# Substitutions in a nanobody against a transcription factor zinc-finger domain-containing protein

The target was a transcription factor zinc-finger domain-containing protein from *Halodesulfovibrio spirochaetisodalis*; the sequence used may be one domain of it. The binder was a nanobody of 113 residues. All structures and binding outcomes reported here were computed, and none was measured.

Target sequence: MVKYIEIEKSGQIYCSDCEQGWIKKFFLKKIKKDIFVCDECESLWFSLKGIILEQSDFFTGYLKRKGYITTEGFDDWDSILEDGDYVNFDEIKDFVEKHKIKVVVLE

Starting nanobody: QVQLQESGGGLVQAGGSLRLSCAASGNIRLLLLMGWYRQAPGKEREFVAAINGQQITFYADSVKGRFTISRDNAKNTVYLQMNSLKPEDTAVYYCASPILGYWGQGTQVTVSS

Structure prediction before any mutation:
Amino acid sequence: MVKYIEIEKSGQIYCSDCEQGWIKKFFLKKIKKDIFVCDECESLWFSLKGIILEQSDFFTGYLKRKGYITTEGFDDWDSILEDGDYVNFDEIKDFVEKHKIKVVVLE
Amino acid sequence: QVQLQESGGGLVQAGGSLRLSCAASGNIRLLLLMGWYRQAPGKEREFVAAINGQQITFYADSVKGRFTISRDNAKNTVYLQMNSLKPEDTAVYYCASPILGYWGQGTQVTVSS
Repeated sequence: MVKYIEIEKSGQIYCSDCEQGWIKKFFLKKIKKDIFVCDECESLWFSLKGIILEQSDFFTGYLKRKGYITTEGFDDWDSILEDGDYVNFDEIKDFVEKHKIKVVVLE
Repeated sequence: QVQLQESGGGLVQAGGSLRLSCAASGNIRLLLLMGWYRQAPGKEREFVAAINGQQITFYADSVKGRFTISRDNAKNTVYLQMNSLKPEDTAVYYCASPILGYWGQGTQVTVSS
């Protein structure tokens, strides 16, 4: 569980693992669910609240481990993922307030 | 909206080397997986090499030991160093952010015997 979260003024959430990337949503077609990925270090969470509560996985490592991709099969990403928006703090605001998690707004 | 621009292609004799560059620009943050693909006349496009945000690299068997992919995140640029080139490496080489669906225009590499 993270002790605080860092956000951009416009609401993008900084990755707690690398503190550089923003958390981006993808729809993973094989499991028919949204997944949440740092756009820099590839930390992976399987739920919005998991960004705060859970240890991350590794995005391309997870996909390879599950057999969704191979080294030679990187050319069919449209069959694996749908691109989504960056997560906005408004989407987790109530959870953050309920659990009294410190929010730091970065410039 | 991201634009990918390849450079560094050209004509080279067998056994020679080329270094391809792919500059990413536009309204982007650092991209996730970046890759190089190639297509020779009359053939399907094939995977060449990829590098992820943690600097982990992936190569097609046909280029292992001869090609090296790298990235400079400060410049939003991905490189492909191609050594020991063979005539069968002749193709148009494309840079891509395949997860996000962005593709470059391609750069011609021609390896003469």

Residues are numbered sequentially along each chain, not by an antibody scheme.

The site combined aromatic target residues (F26, F58, F59, F74, W77) with acidic ones (D39, E40, E42). In the starting model, CDR1 approached both groups: R29 formed a salt bridge with target D39, while L33 lay against target F74 and W77. In CDR2, N52 hydrogen-bonded to target T60, and the backbone of G53 to target E42. In CDR3, P98 touched target W77, I99 reached target F26, F59 and W77, and L100 met target F26. Framework F47 covered target T71 and F74.

Each candidate was compared with the parent, meaning the best design up to that point.

## 1. I to E at position 56

The first candidate carried one CDR2 substitution, I to E at position 56, and was a far better predicted binder than the starting design. It became the parent. I56 had rested against target F58; E56 instead formed a salt bridge with target K64. The likely reason is charge: an acidic side chain can pair with this lysine, and isoleucine cannot. Nearby, the backbone of L33 gained a hydrogen bond to target E42.

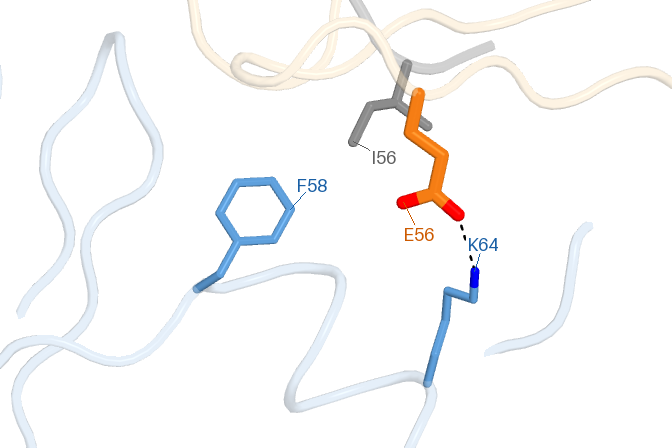
Close-up of I to E at position 56, with the old side chain in gray, the new one in orange, and target residues F58 and K64 in blue. Here and below, any dashes link polar atoms that lie close in one sampled model; the text counts only contacts that most of the models share.

## 2. L to G at 32, Q to R at 54, I to L at 99

This candidate combined L to G at position 32 (CDR1), Q to R at position 54 (CDR2) and I to L at position 99 (CDR3). It was predicted to bind more weakly, so the parent was kept. L32 had lain against target D39, E42 and F59; G32 retained only a backbone hydrogen bond, now with target E40. L99 touched target F59 but no longer F26 or W77, while R54 stayed on target F58, as Q54 had. Lost hydrophobic contact may have contributed, but the three effects cannot be separated.

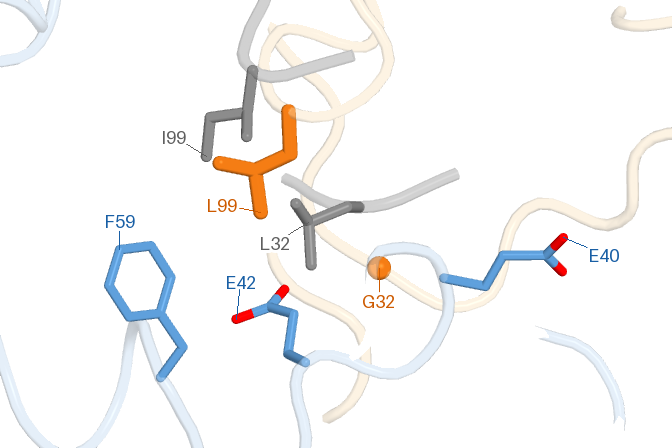
Close-up of L to G at position 32 and I to L at position 99, with target residues E40, E42 and F59.

## 3. L to R at 31, I to Y at 99, L to Y at 100

Here L became R at position 31 (CDR1), and I and L became Y at positions 99 and 100 (CDR3). Together these substitutions were predicted to be severely damaging, and the parent stayed in place. In the parent, I99 sat among target F26, F59 and W77, L100 lay against target K24 and D39, and L31 made only marginal contact with D39. The new complex was not modelled reliably, so its contacts cannot be read. The bulkier tyrosines may have fitted poorly, though no single change can be blamed.

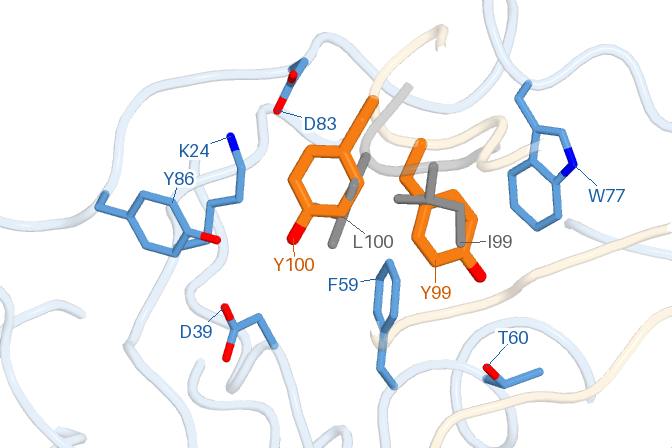
Close-up of I to Y at position 99 and L to Y at position 100, with target residues including K24, D39, F59 and W77.

## 4. L to M at 33, G to R at 53, P to E at 98

The next substitutions were L to M at position 33 (CDR1), G to R at position 53 (CDR2) and P to E at position 98 (CDR3). The candidate was expected to be a far weaker binder and was not carried forward. L33 had covered target T60, F74 and W77, P98 had touched W77, and G53 had sat at the edge of E40 and E42. Again, no trustworthy arrangement emerged for the new side chains. A charged glutamate is a doubtful replacement for proline beside W77, but its share of the loss is unknown.

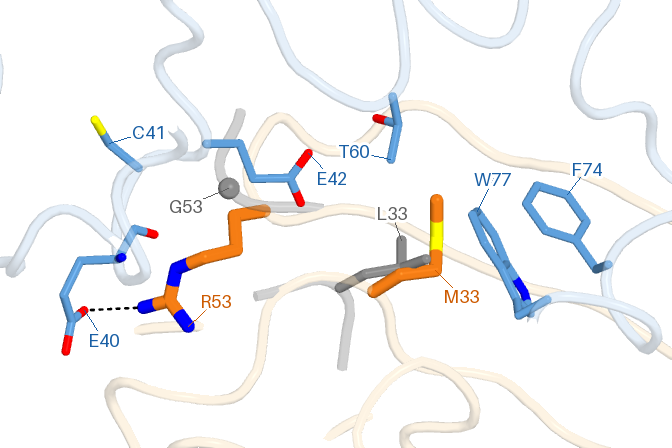
Close-up of L to M at position 33 and G to R at position 53, with target residues including E40, E42, F74 and W77.

## 5. L to I at 30, L to F at 31, F to I at 58

This candidate changed L to I at position 30 and L to F at position 31, both in CDR1, and F to I at position 58 in CDR2. It was a poorer predicted binder, leaving the parent unchanged. Positions 30 and 31 had only slight target contact before and after. The clearer change was at position 58: F58 had lain across target K64, T71 and F74, whereas I58 met only E72. Losing the aromatic ring beside F74 is a plausible cause, but L33 also lost its backbone hydrogen bond to E42.

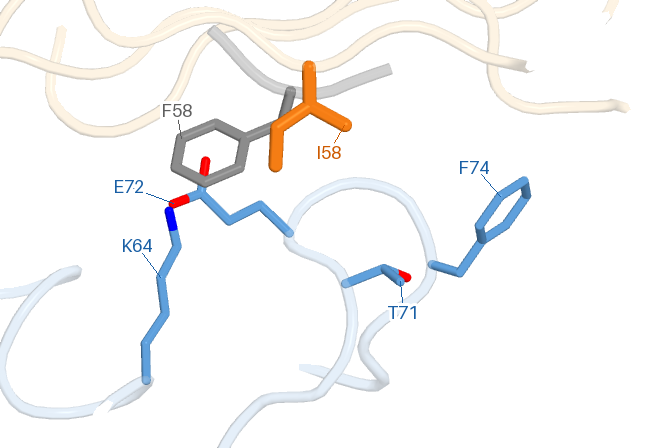
Close-up of F to I at position 58, with target residues K64, T71, E72 and F74.

## 6. I to N at 28, L to I at 32, E to F at 56

The substitutions were I to N at position 28 and L to I at position 32 in CDR1, with E to F at position 56 in CDR2. Their combination was predicted to be damaging, and the parent was retained. N28 gained a hydrogen bond to target Y86, and I32 kept the side-chain contacts of L32 while adding F26. F56, however, lay against target F58 and gave up the salt bridge with K64. That lost charge pairing may explain the decline, although the candidate did not test it alone.

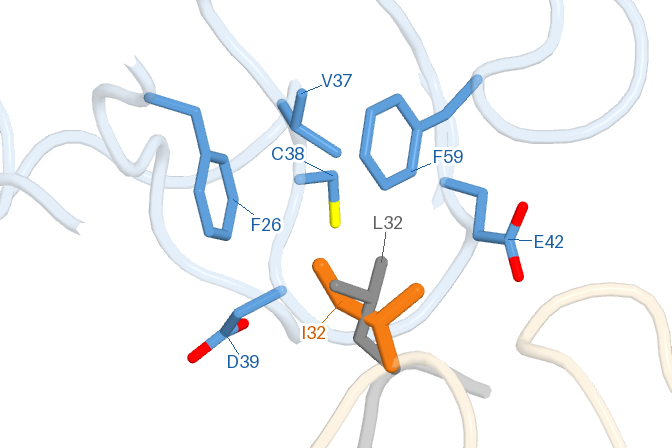
Close-up of L to I at position 32, with target residues including F26, D39, E42 and F59.

## 7. L to K at position 100

A single CDR3 substitution, L to K at position 100, gave a weaker predicted binder, and the parent did not change. L100 had rested against target K24 and D39. K100 formed salt bridges with target D39 and E40, yet the whole binding pose shifted. L32 moved from D39 and E42 towards E40 and C41, and the backbone of L33 lost its hydrogen bond to E42. The new charge pairs suit the acidic surface, so the contacts do not fully explain the result; the cost may lie in the shift.

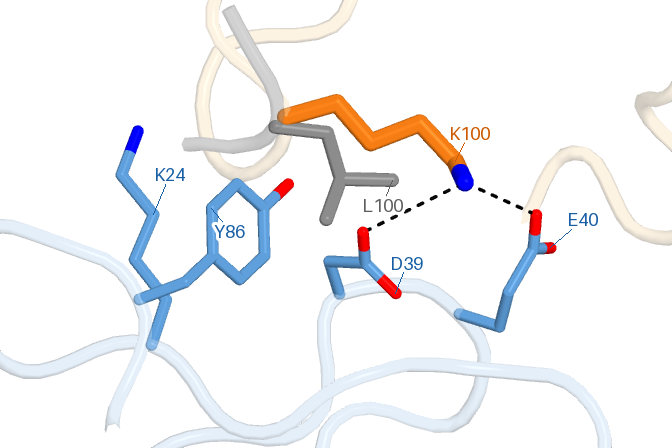
Close-up of L to K at position 100, with target residues K24, D39, E40 and Y86.

## 8. L to M at 30, Y to R at 59, I to V at 99

This candidate carried L to M at position 30 (CDR1), Y to R at position 59 (CDR2) and I to V at position 99 (CDR3). It was predicted to bind less tightly and was set aside. M30 reached target Y86, while R59 lost the slight contact Y59 had made with T71. V99 still touched target F26, F59 and W77, as I99 had. Valine's smaller side chain may fill that site less well, but L33 also lost its backbone hydrogen bond to E42, and the effects remain entangled.

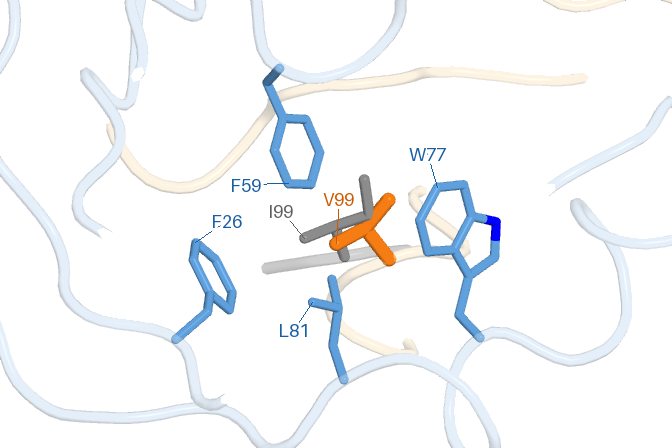
Close-up of I to V at position 99, with target residues F26, F59, W77 and L81.

## 9. L to G at 32, P to L at 98, L to K at 100

L to G at position 32 (CDR1) was combined with P to L and L to K at positions 98 and 100 (CDR3). The candidate was a better predicted binder and became the parent. G32 had only marginal contact with target E40 and E42, but L98 covered both F74 and W77, where P98 had met W77 alone. K100 paired with target D39 and E40, and its backbone hydrogen-bonded to K24. The pose shifted again, and the backbone of I99 also gained a hydrogen bond to K24. Since K100 alone had been unfavorable, its value probably depended on its neighbors; no one substitution earns the credit.

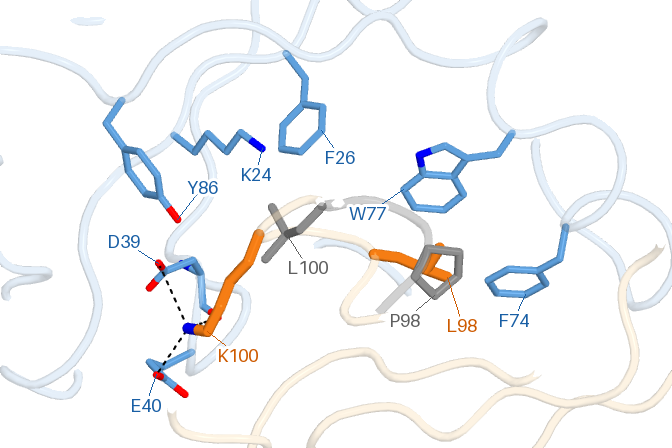
Close-up of P to L at position 98 and L to K at position 100, with target residues including K24, D39, E40, F74 and W77.

## 10. L to N at 31, Y to N at 59, K to H at 100

Here N replaced L at position 31 (CDR1) and Y at position 59 (CDR2), and H replaced K at position 100 (CDR3). The set was predicted to be tolerated, with little net change, and the parent was kept. Positions 31 and 59 remained peripheral. H100 lost the salt bridges with target D39 and E40 but hydrogen-bonded to D39 and kept its backbone hydrogen bond to K24. That remaining polar contact may have softened the loss of charge pairing.

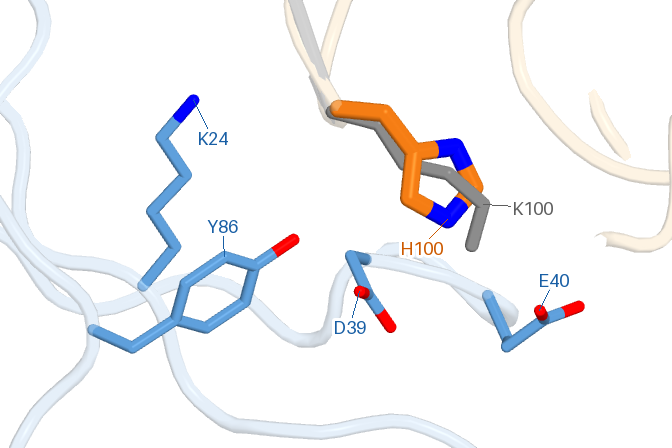
Close-up of K to H at position 100, with target residues K24, D39, E40 and Y86.

## 11. F to Y at position 58

F to Y at position 58, a lone CDR2 substitution, left predicted binding about the same, so the parent stood. F58 had lain against target F74; Y58 did so too and also touched K64. Keeping an aromatic ring probably preserved the main contact. The salt bridge between E56 and K64 was absent from this model, without a clear predicted penalty.

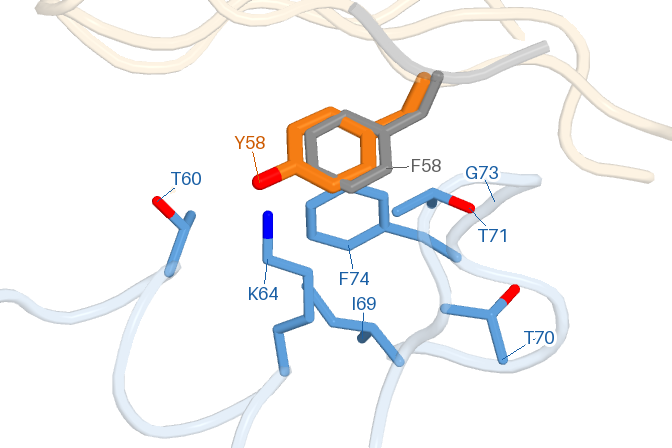
Close-up of F to Y at position 58, with target residues including K64, T71 and F74.

## 12. L to T at 31, G to A at 53, I to L at 99

The substitutions were L to T at position 31 (CDR1), G to A at position 53 (CDR2) and I to L at position 99 (CDR3). Together they were predicted to be advantageous, and this candidate became the parent. T31 hydrogen-bonded to target E40, which L31 had only grazed. A53 touched target C41 and E42 while keeping the backbone hydrogen bond to E42. L99 kept its contacts with F26, V37, D39 and F59, and framework R45 gained a salt bridge with D78. A polar threonine plausibly suits acidic E40 better than leucine does, but the gain belongs to the set.

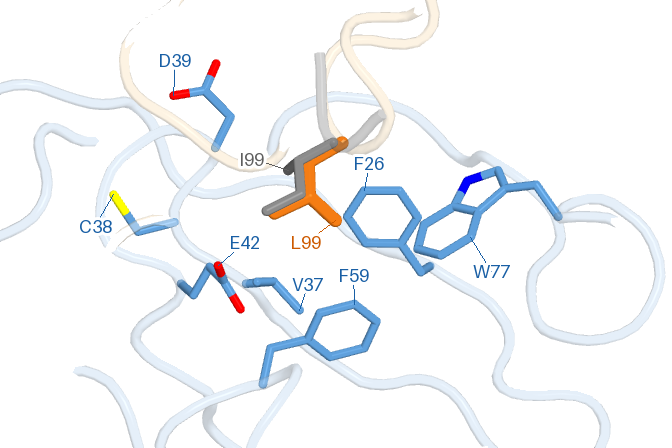
Close-up of I to L at position 99, with target residues including F26, V37, D39 and F59.

## 13. G to A at 32, L to Y at 33, G to L at 101

This candidate combined G to A at position 32 and L to Y at position 33 (CDR1) with G to L at position 101 (CDR3). It was a far poorer predicted binder, and the parent remained. Y33 kept target F74 and W77 but lost F59 and T60. A32 touched E40, and L101 lay against D83. Elsewhere, the R45 salt bridge with D78 and the K100 backbone hydrogen bond to K24 disappeared. Placing a bulky hydrophobic residue beside acidic D83 may have been unfavorable, though the substitutions were not separated.

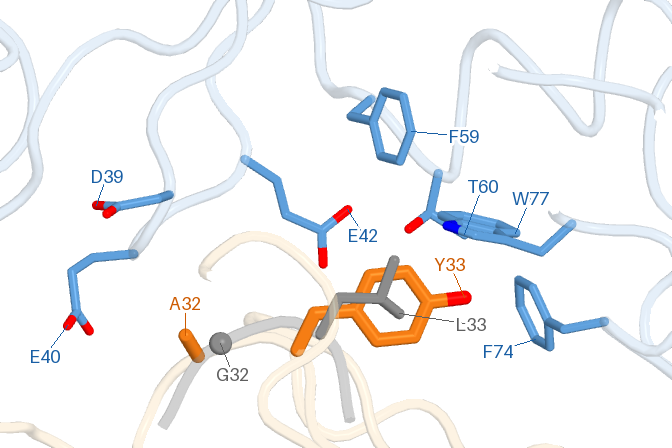
Close-up of G to A at position 32 and L to Y at position 33, with target residues including E40, F59, T60, F74 and W77.

## 14. L to V at 33, F to L at 58, L to T at 98

Three contact residues changed: L to V at position 33 (CDR1), F to L at position 58 (CDR2) and L to T at position 98 (CDR3). The result was expected to be a weaker binder and was not adopted. V33 lost target F59, T60 and F74, keeping W77 and adding E42. L58 kept F74 but not K64 or T71. T98 hydrogen-bonded to W77 but lost F74. The smaller side chains probably covered the aromatic surface less completely; their separate contributions are unknown.

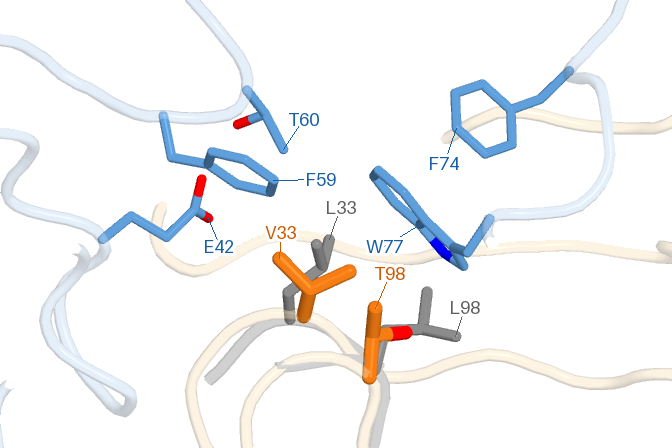
Close-up of L to V at position 33 and L to T at position 98, with target residues E42, F59, T60, F74 and W77.

## 15. T to H at 31, L to F at 33, L to Q at 98

With T to H at position 31 and L to F at position 33 in CDR1, and L to Q at position 98 in CDR3, predicted binding was essentially unchanged. The parent was retained. H31 lost the hydrogen bond to target E40. F33 kept T60 and F74 but gave up F59 and W77, while Q98 kept only W77. L99 gained contact with W77, and K100 gained a salt bridge with D39. These gains may have offset the losses.

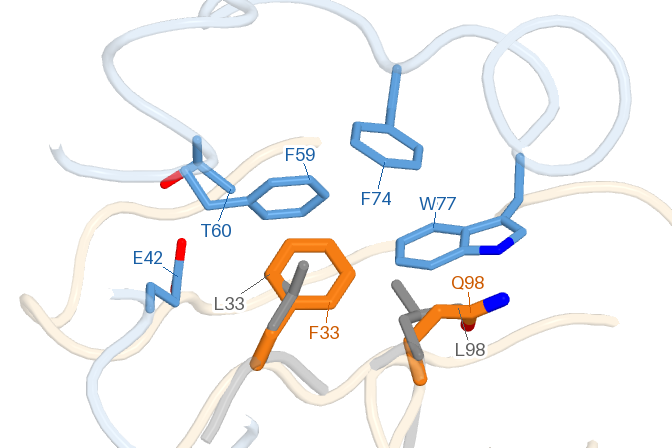
Close-up of L to F at position 33 and L to Q at position 98, with target residues E42, F59, T60, F74 and W77.

## 16. Y to F at position 59

The single substitution Y to F at position 59, in CDR2, was predicted to be neutral, and the parent was not replaced. Y59 had skirted target T71 and E72; F59 of the binder did much the same, also approaching G73. The tyrosine hydroxyl formed no recorded hydrogen bond to the target, which probably explains why its removal mattered little.

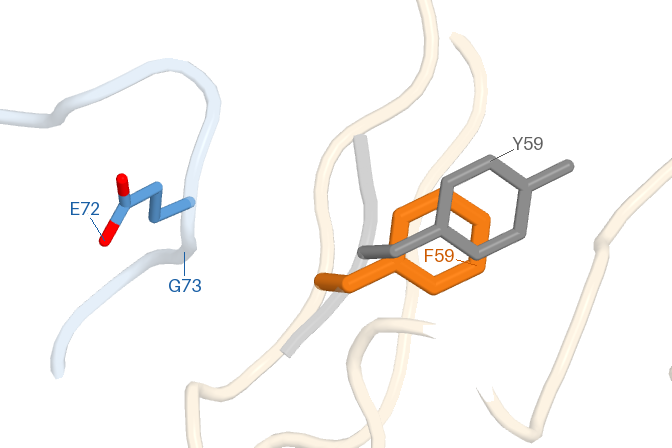
Close-up of Y to F at position 59, with target residues E72 and G73.

## 17. L to H at position 33

L to H at position 33, alone in CDR1, was predicted to bind more weakly, and the parent was kept. L33 had covered target F59, T60, F74 and W77. H33 made only slight contact with E40, E42 and T60, and L98 also lost F74. Polar histidine was probably a poor substitute for leucine against this aromatic surface.

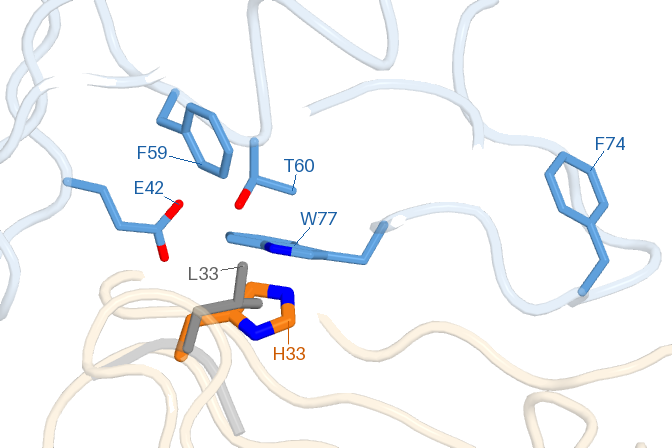
Close-up of L to H at position 33, with target residues E42, F59, T60, F74 and W77.

## Final design

The best design overall was the candidate from section 12, a far stronger predicted binder than the starting nanobody.

Final nanobody: QVQLQESGGGLVQAGGSLRLSCAASGNIRLTGLMGWYRQAPGKEREFVAAINAQQETFYADSVKGRFTISRDNAKNTVYLQMNSLKPEDTAVYYCASLLKGYWGQGTQVTVSS

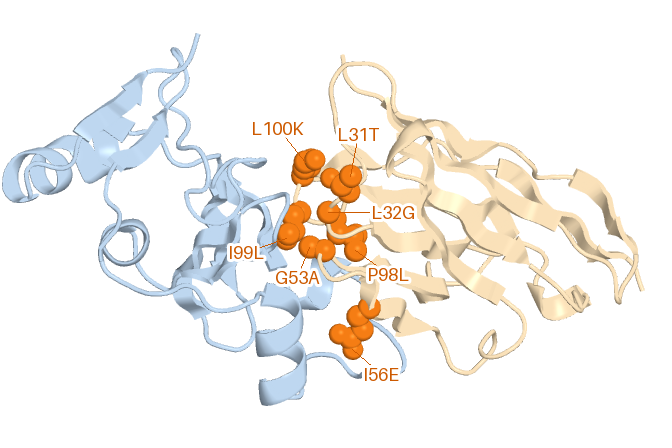
The whole final complex, with the target in pale blue, the binder in pale orange, and side chains that differ from the start as orange spheres.

## What this target wants from a binder

The predictions favor hydrophobic cover over the target's aromatic residues, framed by charges that match its edges.

Position 33 carries much of the interface. Leucine spans target F59, T60, F74 and W77, and histidine alone was unfavorable. Position 98 favors leucine against F74 and W77; glutamate appeared only in a much weaker combination. At position 99, leucine serves the final design, but it also appeared in a weaker one, so its value may depend on context. Position 58 favors an aromatic ring: tyrosine was tolerated, while isoleucine and leucine occurred only in weaker combinations.

Position 56 favors glutamate, which can pair with target K64. Position 100 can use lysine near D39 and E40, but only alongside suitable neighbors, since lysine alone weakened the earlier parent. Threonine at position 31 can hydrogen-bond to E40, and alanine at position 53 keeps the backbone contact with E42, though neither was tested alone. Position 59 is more permissive, with phenylalanine tolerated.

The predictions advise against losing hydrophobic cover at position 33 and against a hydrophobic residue at position 56. More tentatively, they caution against tyrosines at positions 99 and 100, arginine at position 53 and leucine at position 101, all seen only within much weaker combinations.